Side-chain swaps in an antibody against Immunity protein 8

The target was Immunity protein 8 from Bacillales, and the sequence used may be one domain of it. Its site consisted mainly of strand residues and nearby loops, mixing aromatic and basic side chains with many acidic ones.

Target sequence: MINPILQSSHIRYDEWGEEPDDFYVCLEVFIGEEDKEGSEVFTFHVISPKRLLKNSKDTLEIEVGRGYLITSDYSLSRIEAKIDQLLKNCKRENWDLVINAISRYGIWEDES

Starting antibody Fv, heavy and light variable domains: VH: QITLKESGPTLVKPTQTLTLTCTVSGFSLSQRGVHWIRQPPGKALEWLGVIYAVGDALYNAAFMSRLTITKDNSKNQVVLTMNNMDPVDTATYYCARNAEGSMNFAYWGQGTLVTVSS VL: DIQMTQSPSSLSASVGDRVTITCKASQDIRKDLAWYQQKPGKAPKLLIYDASKLETGVPDRFSGSGYGTDFTFTISSLQPEDIATYFCQQYFSYPYTFGQGTKLEIK

Predicted starting complex, target first:
Amino acid sequence: MINPILQSSHIRYDEWGEEPDDFYVCLEVFIGEEDKEGSEVFTFHVISPKRLLKNSKDTLEIEVGRGYLITSDYSLSRIEAKIDQLLKNCKRENWDLVINAISRYGIWEDES
Amino acid sequence: QITLKESGPTLVKPTQTLTLTCTVSGFSLSQRGVHWIRQPPGKALEWLGVIYAVGDALYNAAFMSRLTITKDNSKNQVVLTMNNMDPVDTATYYCARNAEGSMNFAYWGQGTLVTVSS
Amino acid sequence: DIQMTQSPSSLSASVGDRVTITCKASQDIRKDLAWYQQKPGKAPKLLIYDASKLETGVPDRFSGSGYGTDFTFTISSLQPEDIATYFCQQYFSYPYTFGQGTKLEIK
Repeated sequence: MINPILQSSHIRYDEWGEEPDDFYVCLEVFIGEEDKEGSEVFTFHVISPKRLLKNSKDTLEIEVGRGYLITSDYSLSRIEAKIDQLLKNCKRENWDLVINAISRYGIWEDES
Repeated sequence: QITLKESGPTLVKPTQTLTLTCTVSGFSLSQRGVHWIRQPPGKALEWLGVIYAVGDALYNAAFMSRLTITKDNSKNQVVLTMNNMDPVDTATYYCARNAEGSMNFAYWGQGTLVTVSS
Repeated sequence: DIQMTQSPSSLSASVGDRVTITCKASQDIRKDLAWYQQKPGKAPKLLIYDASKLETGVPDRFSGSGYGTDFTFTISSLQPEDIATYFCQQYFSYPYTFGQGTKLEIK
């Protein structure tokens, strides 16, 4: 069983409104195998409910919501803790199966 | 209405520290991040780094050992500090802001030429 | 780092000509590519984003296409005011990188 771990994360970009509960943060998360070099990059859309509502009113398209982490308060430590929790359910026999498991929650850099 | 403007010294001696200020208007630094990009004469643009609205910074690994980006939201100022300048660091320095929801640069300052000469 | 290679490095064309500039990424960047125009002494101006989408206020004689590693920028009918250097930029991953530019001149 291969155990995926969160190695690091960083902001790709962020956008905030006038209120602290109005934000979007595009987060890139580097996930690799425990005690090994190398990582895969997964994007998470960290978004407040207020911002999500605004965005949905501006489009005719239905969002599937994959990759979304919805929270009214931005906290990187809480977000990383949530991702760690999700990764516990992504252990698989090989790395490709691990990537597929993580892709239920985040957007893999190399998916097509 | 969105503007960015670089200011600071135009001549720096080798080994000195460069400090540039980007003054913004038409948006809040608490709402959008600001990037620094430079262009050596006759060469390609080089992305240096960014300071995000939340206050985190990210640097190009090629420069991160001598580069610091900070900001003061109340003054609408973003500050670039680059240590140990060398003649190869001669360039026009720009601050820029990305487009809404994208990482392409829709808004640029006019740029300031910094010459590093011995 | 992802290398961005443009060709040609310079180009002369007549008013009304169709102009094509290419940009090649050293790895797959999907559609995360922008094209900029830079006139002497000025900052870059964004023309095209997401490989093919026209920025607001940009004339429709400018267009872009491509996906993956090979990208094309086209001016359908060259105008005198189009004298500039044109750059591509990838924003697929950090660090963001730029092509070396193509200088465009009118004969």

Residues are numbered sequentially along each chain, not by an antibody scheme. Every structure here was predicted, and every outcome came from scoring those modelled interfaces rather than from measurement.

In the starting model, the heavy chain lay along target Ile11 to Gly17, while the light chain met target Arg12 and the acidic stretch from Glu109 to Glu111.

Trial 1 put tryptophan in place of light Tyr96, a CDR-L3 residue that only grazed target Arg12. The result was a large predicted gain, and the swap was carried forward. Tryptophan packed against Arg12, probably because its broader ring could reach a side chain that tyrosine had nearly missed. Aromatic faces generally suit arginine's flat, positively charged end.

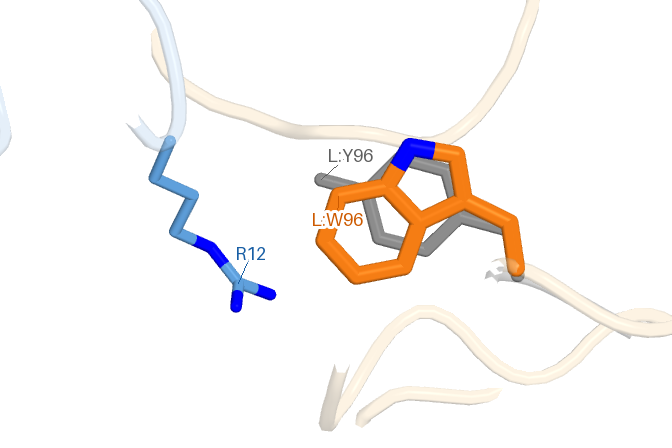
Tryptophan in place of light Tyr96 beside target Arg12, with the old side chain gray, the new one orange and target residues blue. These views use one predicted model apiece and draw its polar contacts as dashes; a bond that most other predictions lack is treated as absent in the text.

Trial 2 placed leucine at heavy Gln31 in CDR-H1. The glutamine had rested against target Trp16 and Gly17, with a backbone-to-backbone hydrogen bond to Trp16. This variant scored far below the best design so far. Leucine kept those contacts, but heavy Ala53 stopped packing against Trp16. A branched, nonpolar side chain may have shifted the neighboring loops, though the contacts hardly explain so large a loss.

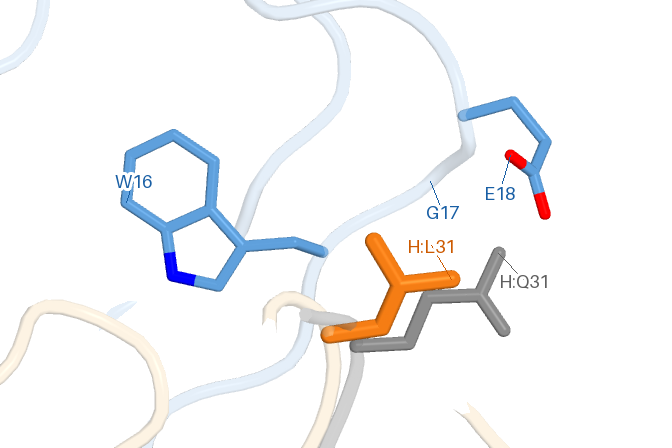
Leucine in place of heavy Gln31, with target Trp16, Gly17 and Glu18.

Trial 3 combined tryptophan in place of heavy Gln31, histidine in place of heavy Glu100 and glutamate in place of light Trp96. The old residues had lain, respectively, against target Trp16 and Gly17, near the like-charged Glu15, and against Arg12. A large predicted loss followed, and the antibody could not be placed reliably. Added bulk at heavy 31 or the missing ring at light 96 could have contributed, but neither was isolated.

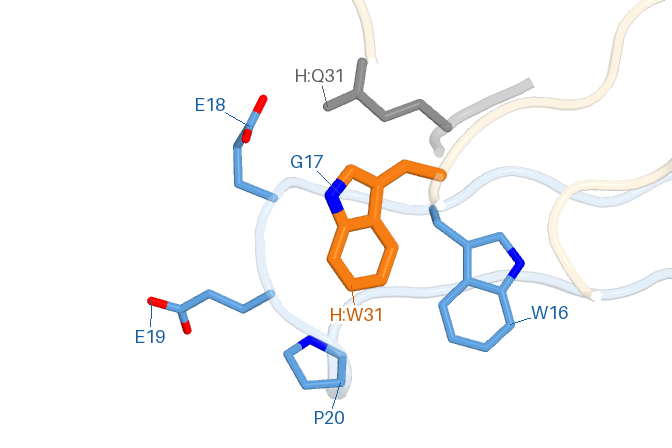
Tryptophan in place of heavy Gln31, with target Trp16 through Pro20.

Trial 4 tested arginine in place of heavy Tyr52 in CDR-H2. The tyrosine had covered target Ile11, Arg12 and Tyr13 and hydrogen-bonded to the Ile11 backbone. Arginine scored far below it. The Ile11 and Tyr13 contacts survived, but packing against Arg12 vanished, plausibly through repulsion between positive charges. Heavy Ala53 and Val54 also lost their packing against target Trp16 and Tyr74, respectively, and light Arg30 lost its bond to target Glu111.

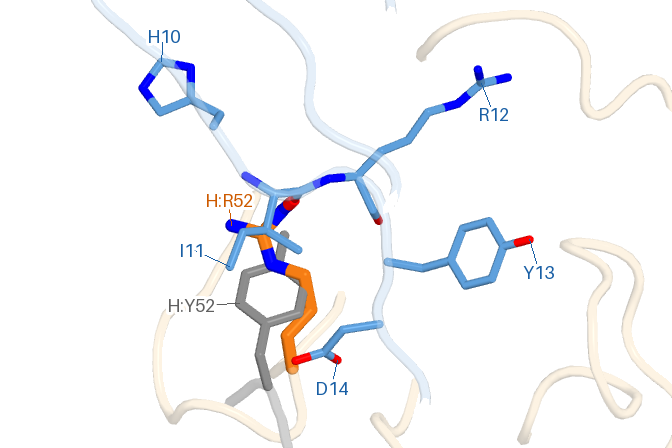
Arginine in place of heavy Tyr52, with target His10 through Asp14.

Trial 5 made three heavy-chain swaps: lysine in place of Arg32, aspartate in place of Tyr52 and tyrosine in place of Val54. Arg32 had touched target Glu15 and bonded to the Trp16 backbone, and Tyr52 had covered Ile11 to Tyr13. Val54 had nestled against target Trp16 and Tyr74, its backbone bonded to Asp14. Together the swaps brought a large predicted loss, with no dependable binding arrangement. Removing one ring while crowding in another nearby may have spoiled the fit.

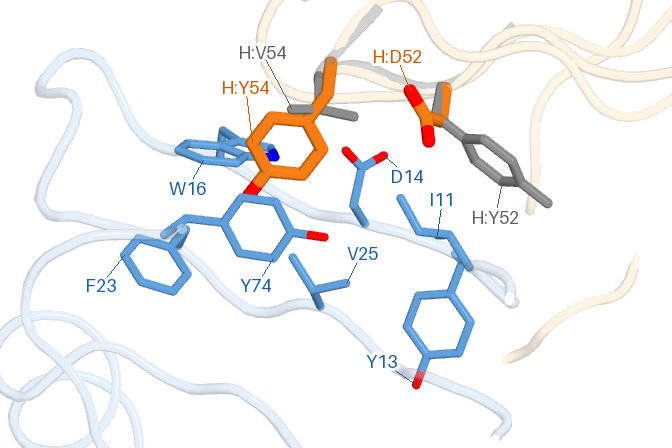
Tyrosine in place of heavy Val54 and aspartate in place of heavy Tyr52, overlaid on the earlier pose, with target Ile11, Tyr13, Asp14, Trp16 and Tyr74.

Trial 6 put lysines in place of the same heavy Tyr52 and Val54, and isoleucine in place of light Phe92. That CDR-L3 residue had leaned on target Glu109 and bonded through its backbone to Arg12. The variant fell far below the best design so far, and its position on the target was uncertain. Burying charges near target Ile11 and Trp16 was probably costly, although the swaps cannot be judged separately.

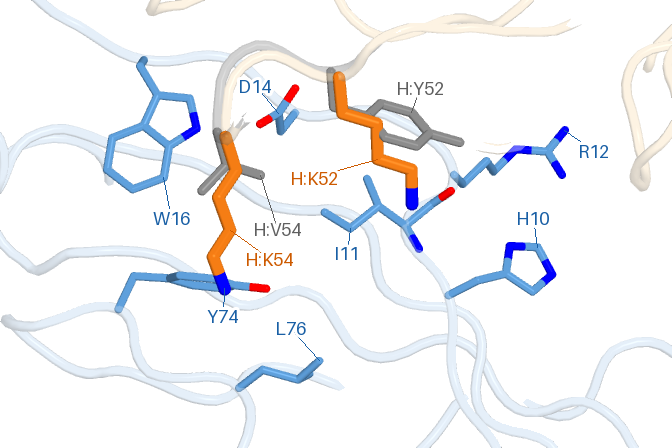
Lysines in place of heavy Tyr52 and Val54, overlaid on the earlier pose, with target Ile11, Arg12, Asp14, Trp16 and Tyr74.

Trial 7 introduced threonine in place of heavy Ala57, a CDR-H2 residue without a persistent target contact. It gave a predicted gain and joined light Trp96 in the best design so far. Threonine made no lasting contact either, but light Tyr94 now packed against target His10. The benefit was presumably indirect, and the contacts leave its cause unclear.

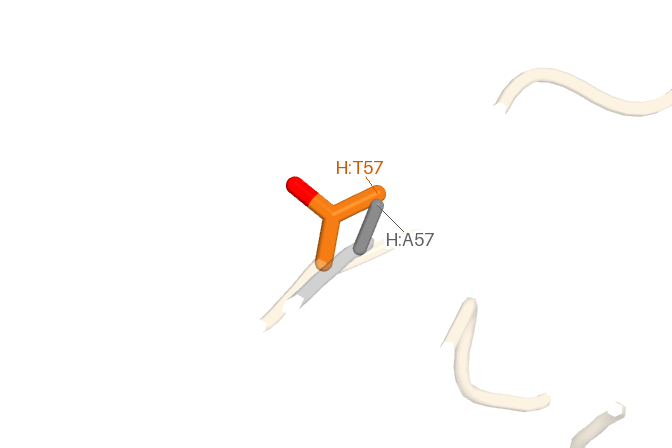
Threonine in place of heavy Ala57, with no target residue close enough to draw.

Trial 8 put leucine in place of heavy Tyr52, which at this stage covered target Ile11 to Tyr13 and bonded to the Ile11 and Arg12 backbones. The outcome was a predicted loss. Leucine retained only the packing against Ile11, and heavy Ala53, Val54 and Asp56 all lost packing. New contacts from heavy Asn98 to target Tyr13 and from light Tyr94 to target Arg12 evidently did not compensate. Hydrophobic bulk without a ring or polar group seemed insufficient here.

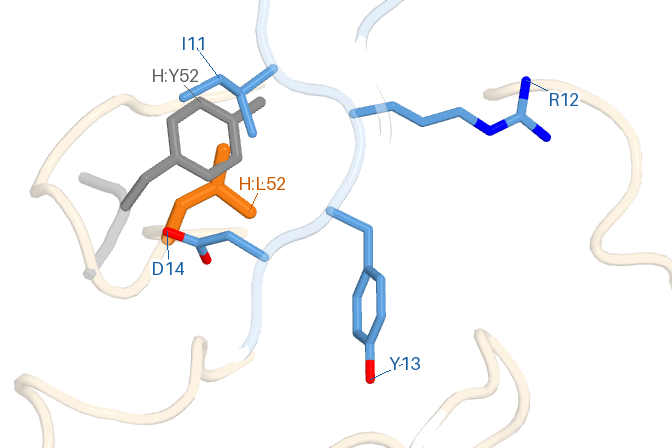
Leucine in place of heavy Tyr52, with target Ile11 through Asp14.

Trial 9 tried proline in place of heavy Gly101 in CDR-H3, whose backbone had hydrogen-bonded to target Tyr13 and Glu15. The predicted loss was large, and no trustworthy pose emerged. Proline lacks a backbone amide hydrogen and restricts loop shape, and either property could have disrupted those bonds.

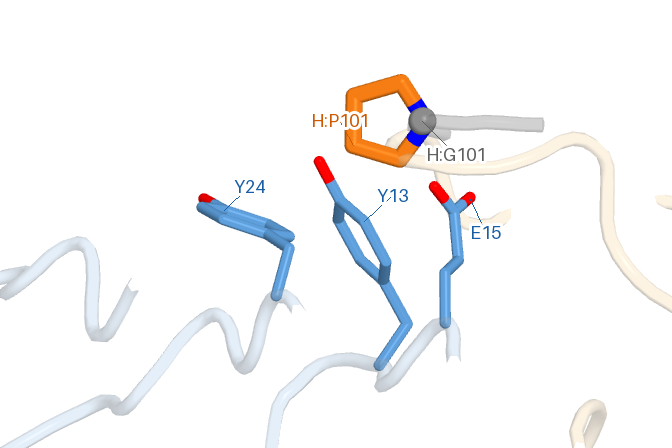
Proline in place of heavy Gly101, overlaid on the earlier pose, with target Tyr13, Glu15 and Tyr24.

Trial 10 set leucine in place of heavy Gly33, a CDR-H1 residue that just brushed target Asp14. It scored far below the best design so far. Leucine reached target Tyr13, and heavy Tyr52 reached Asp14, but heavy Val54, Leu58 and Met103 lost packing against target Tyr74, His10 and Arg12, respectively. The added bulk probably made its own contact by displacing others.

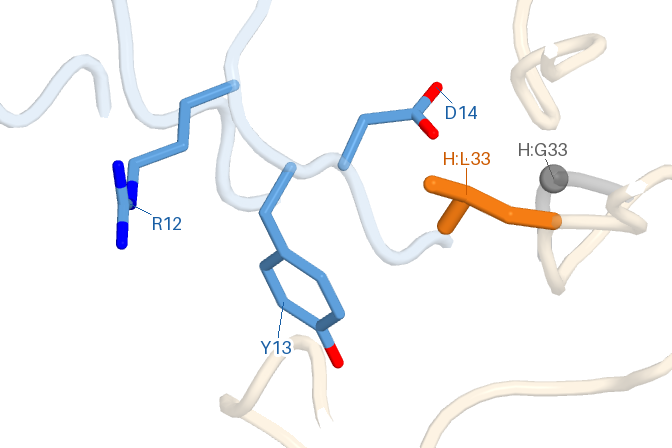
Leucine in place of heavy Gly33, with target Arg12, Tyr13 and Asp14.

Trial 11 put methionine in place of heavy Gly101, the backbone partner of target Tyr13 and Glu15. This produced a large predicted loss and left the complex poorly defined. Since flexible methionine and rigid proline both fared badly, the position likely depended on glycine's small size or backbone freedom.

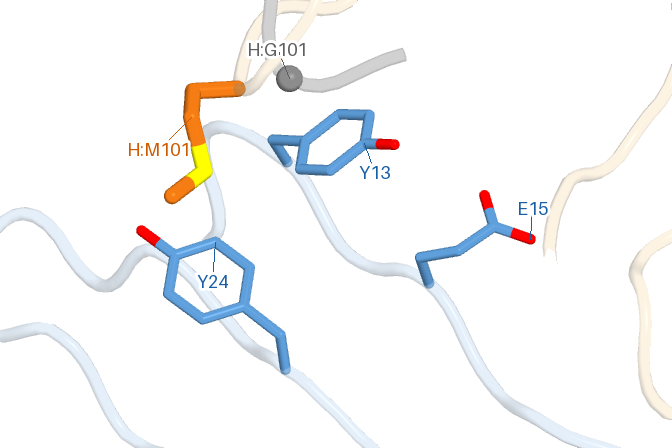
Methionine in place of heavy Gly101, with target Tyr13, Glu15 and Tyr24.

Trial 12 used valine in place of heavy Ser30, which skimmed target Trp16 from CDR-H1. The variant scored about level with the best design so far, and serine stayed. Valine's contact was equally faint, suggesting a position at the rim of the interface.

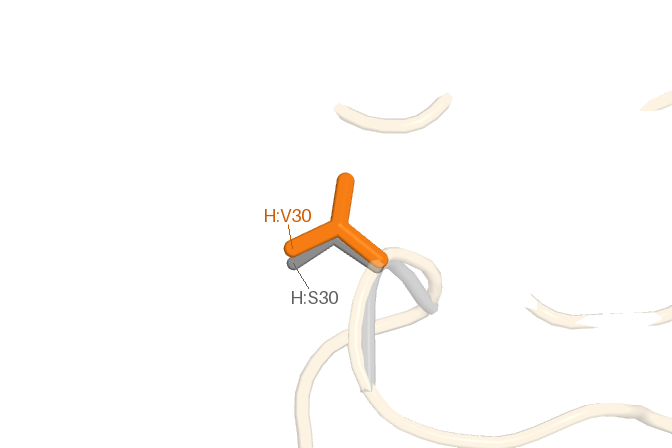
Valine in place of heavy Ser30, with no target residue close enough to draw.

Trial 13 combined histidine in place of heavy Tyr52, lysine in place of light Arg30 and arginine in place of light Phe92. Tyr52 had covered target Ile11 to Tyr13, Arg30 in CDR-L1 had bonded to the target backbone from Glu109 to Glu111, and Phe92 had touched Glu109 and Arg12. The combination scored above the best design so far, and all three swaps were kept.

Heavy His52 still packed against target Ile11 and bonded to its backbone, while light Lys30 bonded only to the Glu111 backbone. Light Arg92 preserved the backbone bond to target Arg12 and added a bond to the Glu109 backbone. Histidine may have served as a smaller polar ring, and extra positive charge may have suited the acidic stretch, but no single swap can take the credit.

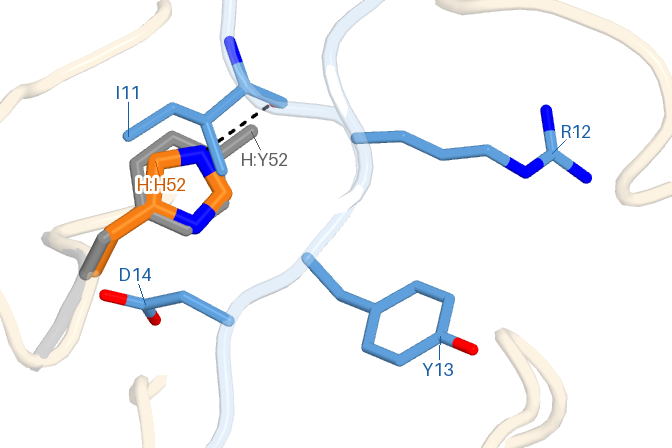
Histidine in place of heavy Tyr52, with target Ile11 through Asp14.

Trial 14 brought aspartate in place of heavy Ser30, isoleucine in place of heavy Val54 and lysine in place of light Trp96. Ser30 had skimmed target Trp16, Val54 had met Asp14, Trp16 and Tyr74, and Trp96 by now only grazed Arg12. A large predicted loss resulted. Both heavy positions kept their contacts, whereas light Lys96 made no stable one. Trading a ring for a positive charge near target Arg12 is a plausible cause, though it was not tested alone.

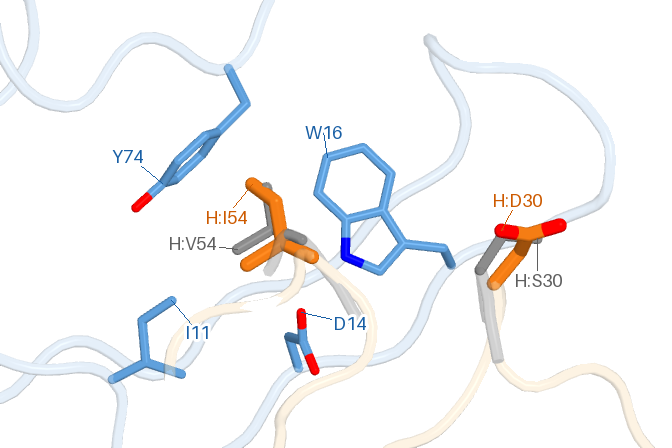
Isoleucine in place of heavy Val54 and aspartate in place of heavy Ser30, with target Ile11, Asp14, Trp16 and Tyr74.

Trial 15 put tryptophan in place of heavy Ser30, still in faint contact with target Trp16. The prediction was essentially unchanged, so serine remained. Tryptophan also only brushed Trp16, although heavy Gln31 gained a bond to the target Gly17 backbone. The large ring probably had room outside the interface.

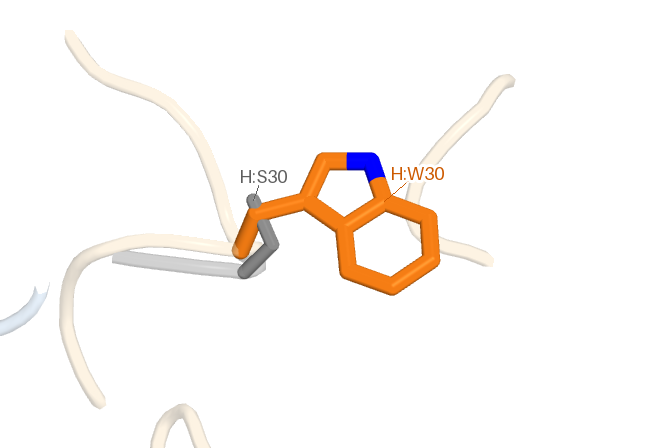
Tryptophan in place of heavy Ser30, with no target residue close enough to draw.

The best design overall came from trial 13 and carried heavy His52 and Thr57 with light Lys30, Arg92 and Trp96. It scored far above the start, with a confidently predicted interface.

Final sequence: VH: QITLKESGPTLVKPTQTLTLTCTVSGFSLSQRGVHWIRQPPGKALEWLGVIHAVGDTLYNAAFMSRLTITKDNSKNQVVLTMNNMDPVDTATYYCARNAEGSMNFAYWGQGTLVTVSS VL: DIQMTQSPSSLSASVGDRVTITCKASQDIKKDLAWYQQKPGKAPKLLIYDASKLETGVPDRFSGSGYGTDFTFTISSLQPEDIATYFCQQYRSYPWTFGQGTKLEIK

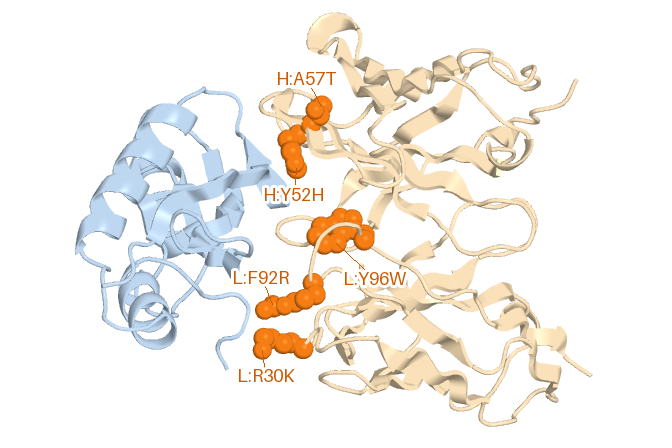
The whole final complex, with the target pale blue, the binder pale orange and side chains that differ from the start as orange spheres.

The predictions favored a binder that followed target His10 to Gly17 closely, making hydrogen bonds through the backbone of heavy Gln31, Ala53, Val54 and Gly101. They preferred glutamine to leucine at heavy 31, and a ring able to hydrogen-bond, tyrosine or histidine, at heavy 52. Compact, nonpolar heavy Val54 met target Trp16 and Tyr74, and threonine at heavy 57 appeared to help indirectly. Near target Arg12, which heavy Met103 and light Tyr91 and Tyr94 also engaged, tryptophan at light 96 gave the clearest predicted gain. Lysine at light 30 and arginine at light 92 faced the acidic stretch, though their support came only from a combined trial.

The predictions disfavored replacing heavy Gly33 or Gly101 with larger residues, and putting arginine or leucine at heavy 52. Less certainly, they also disfavored charges at heavy 54 and light 96. Heavy 30 tolerated valine or tryptophan but gained nothing from either.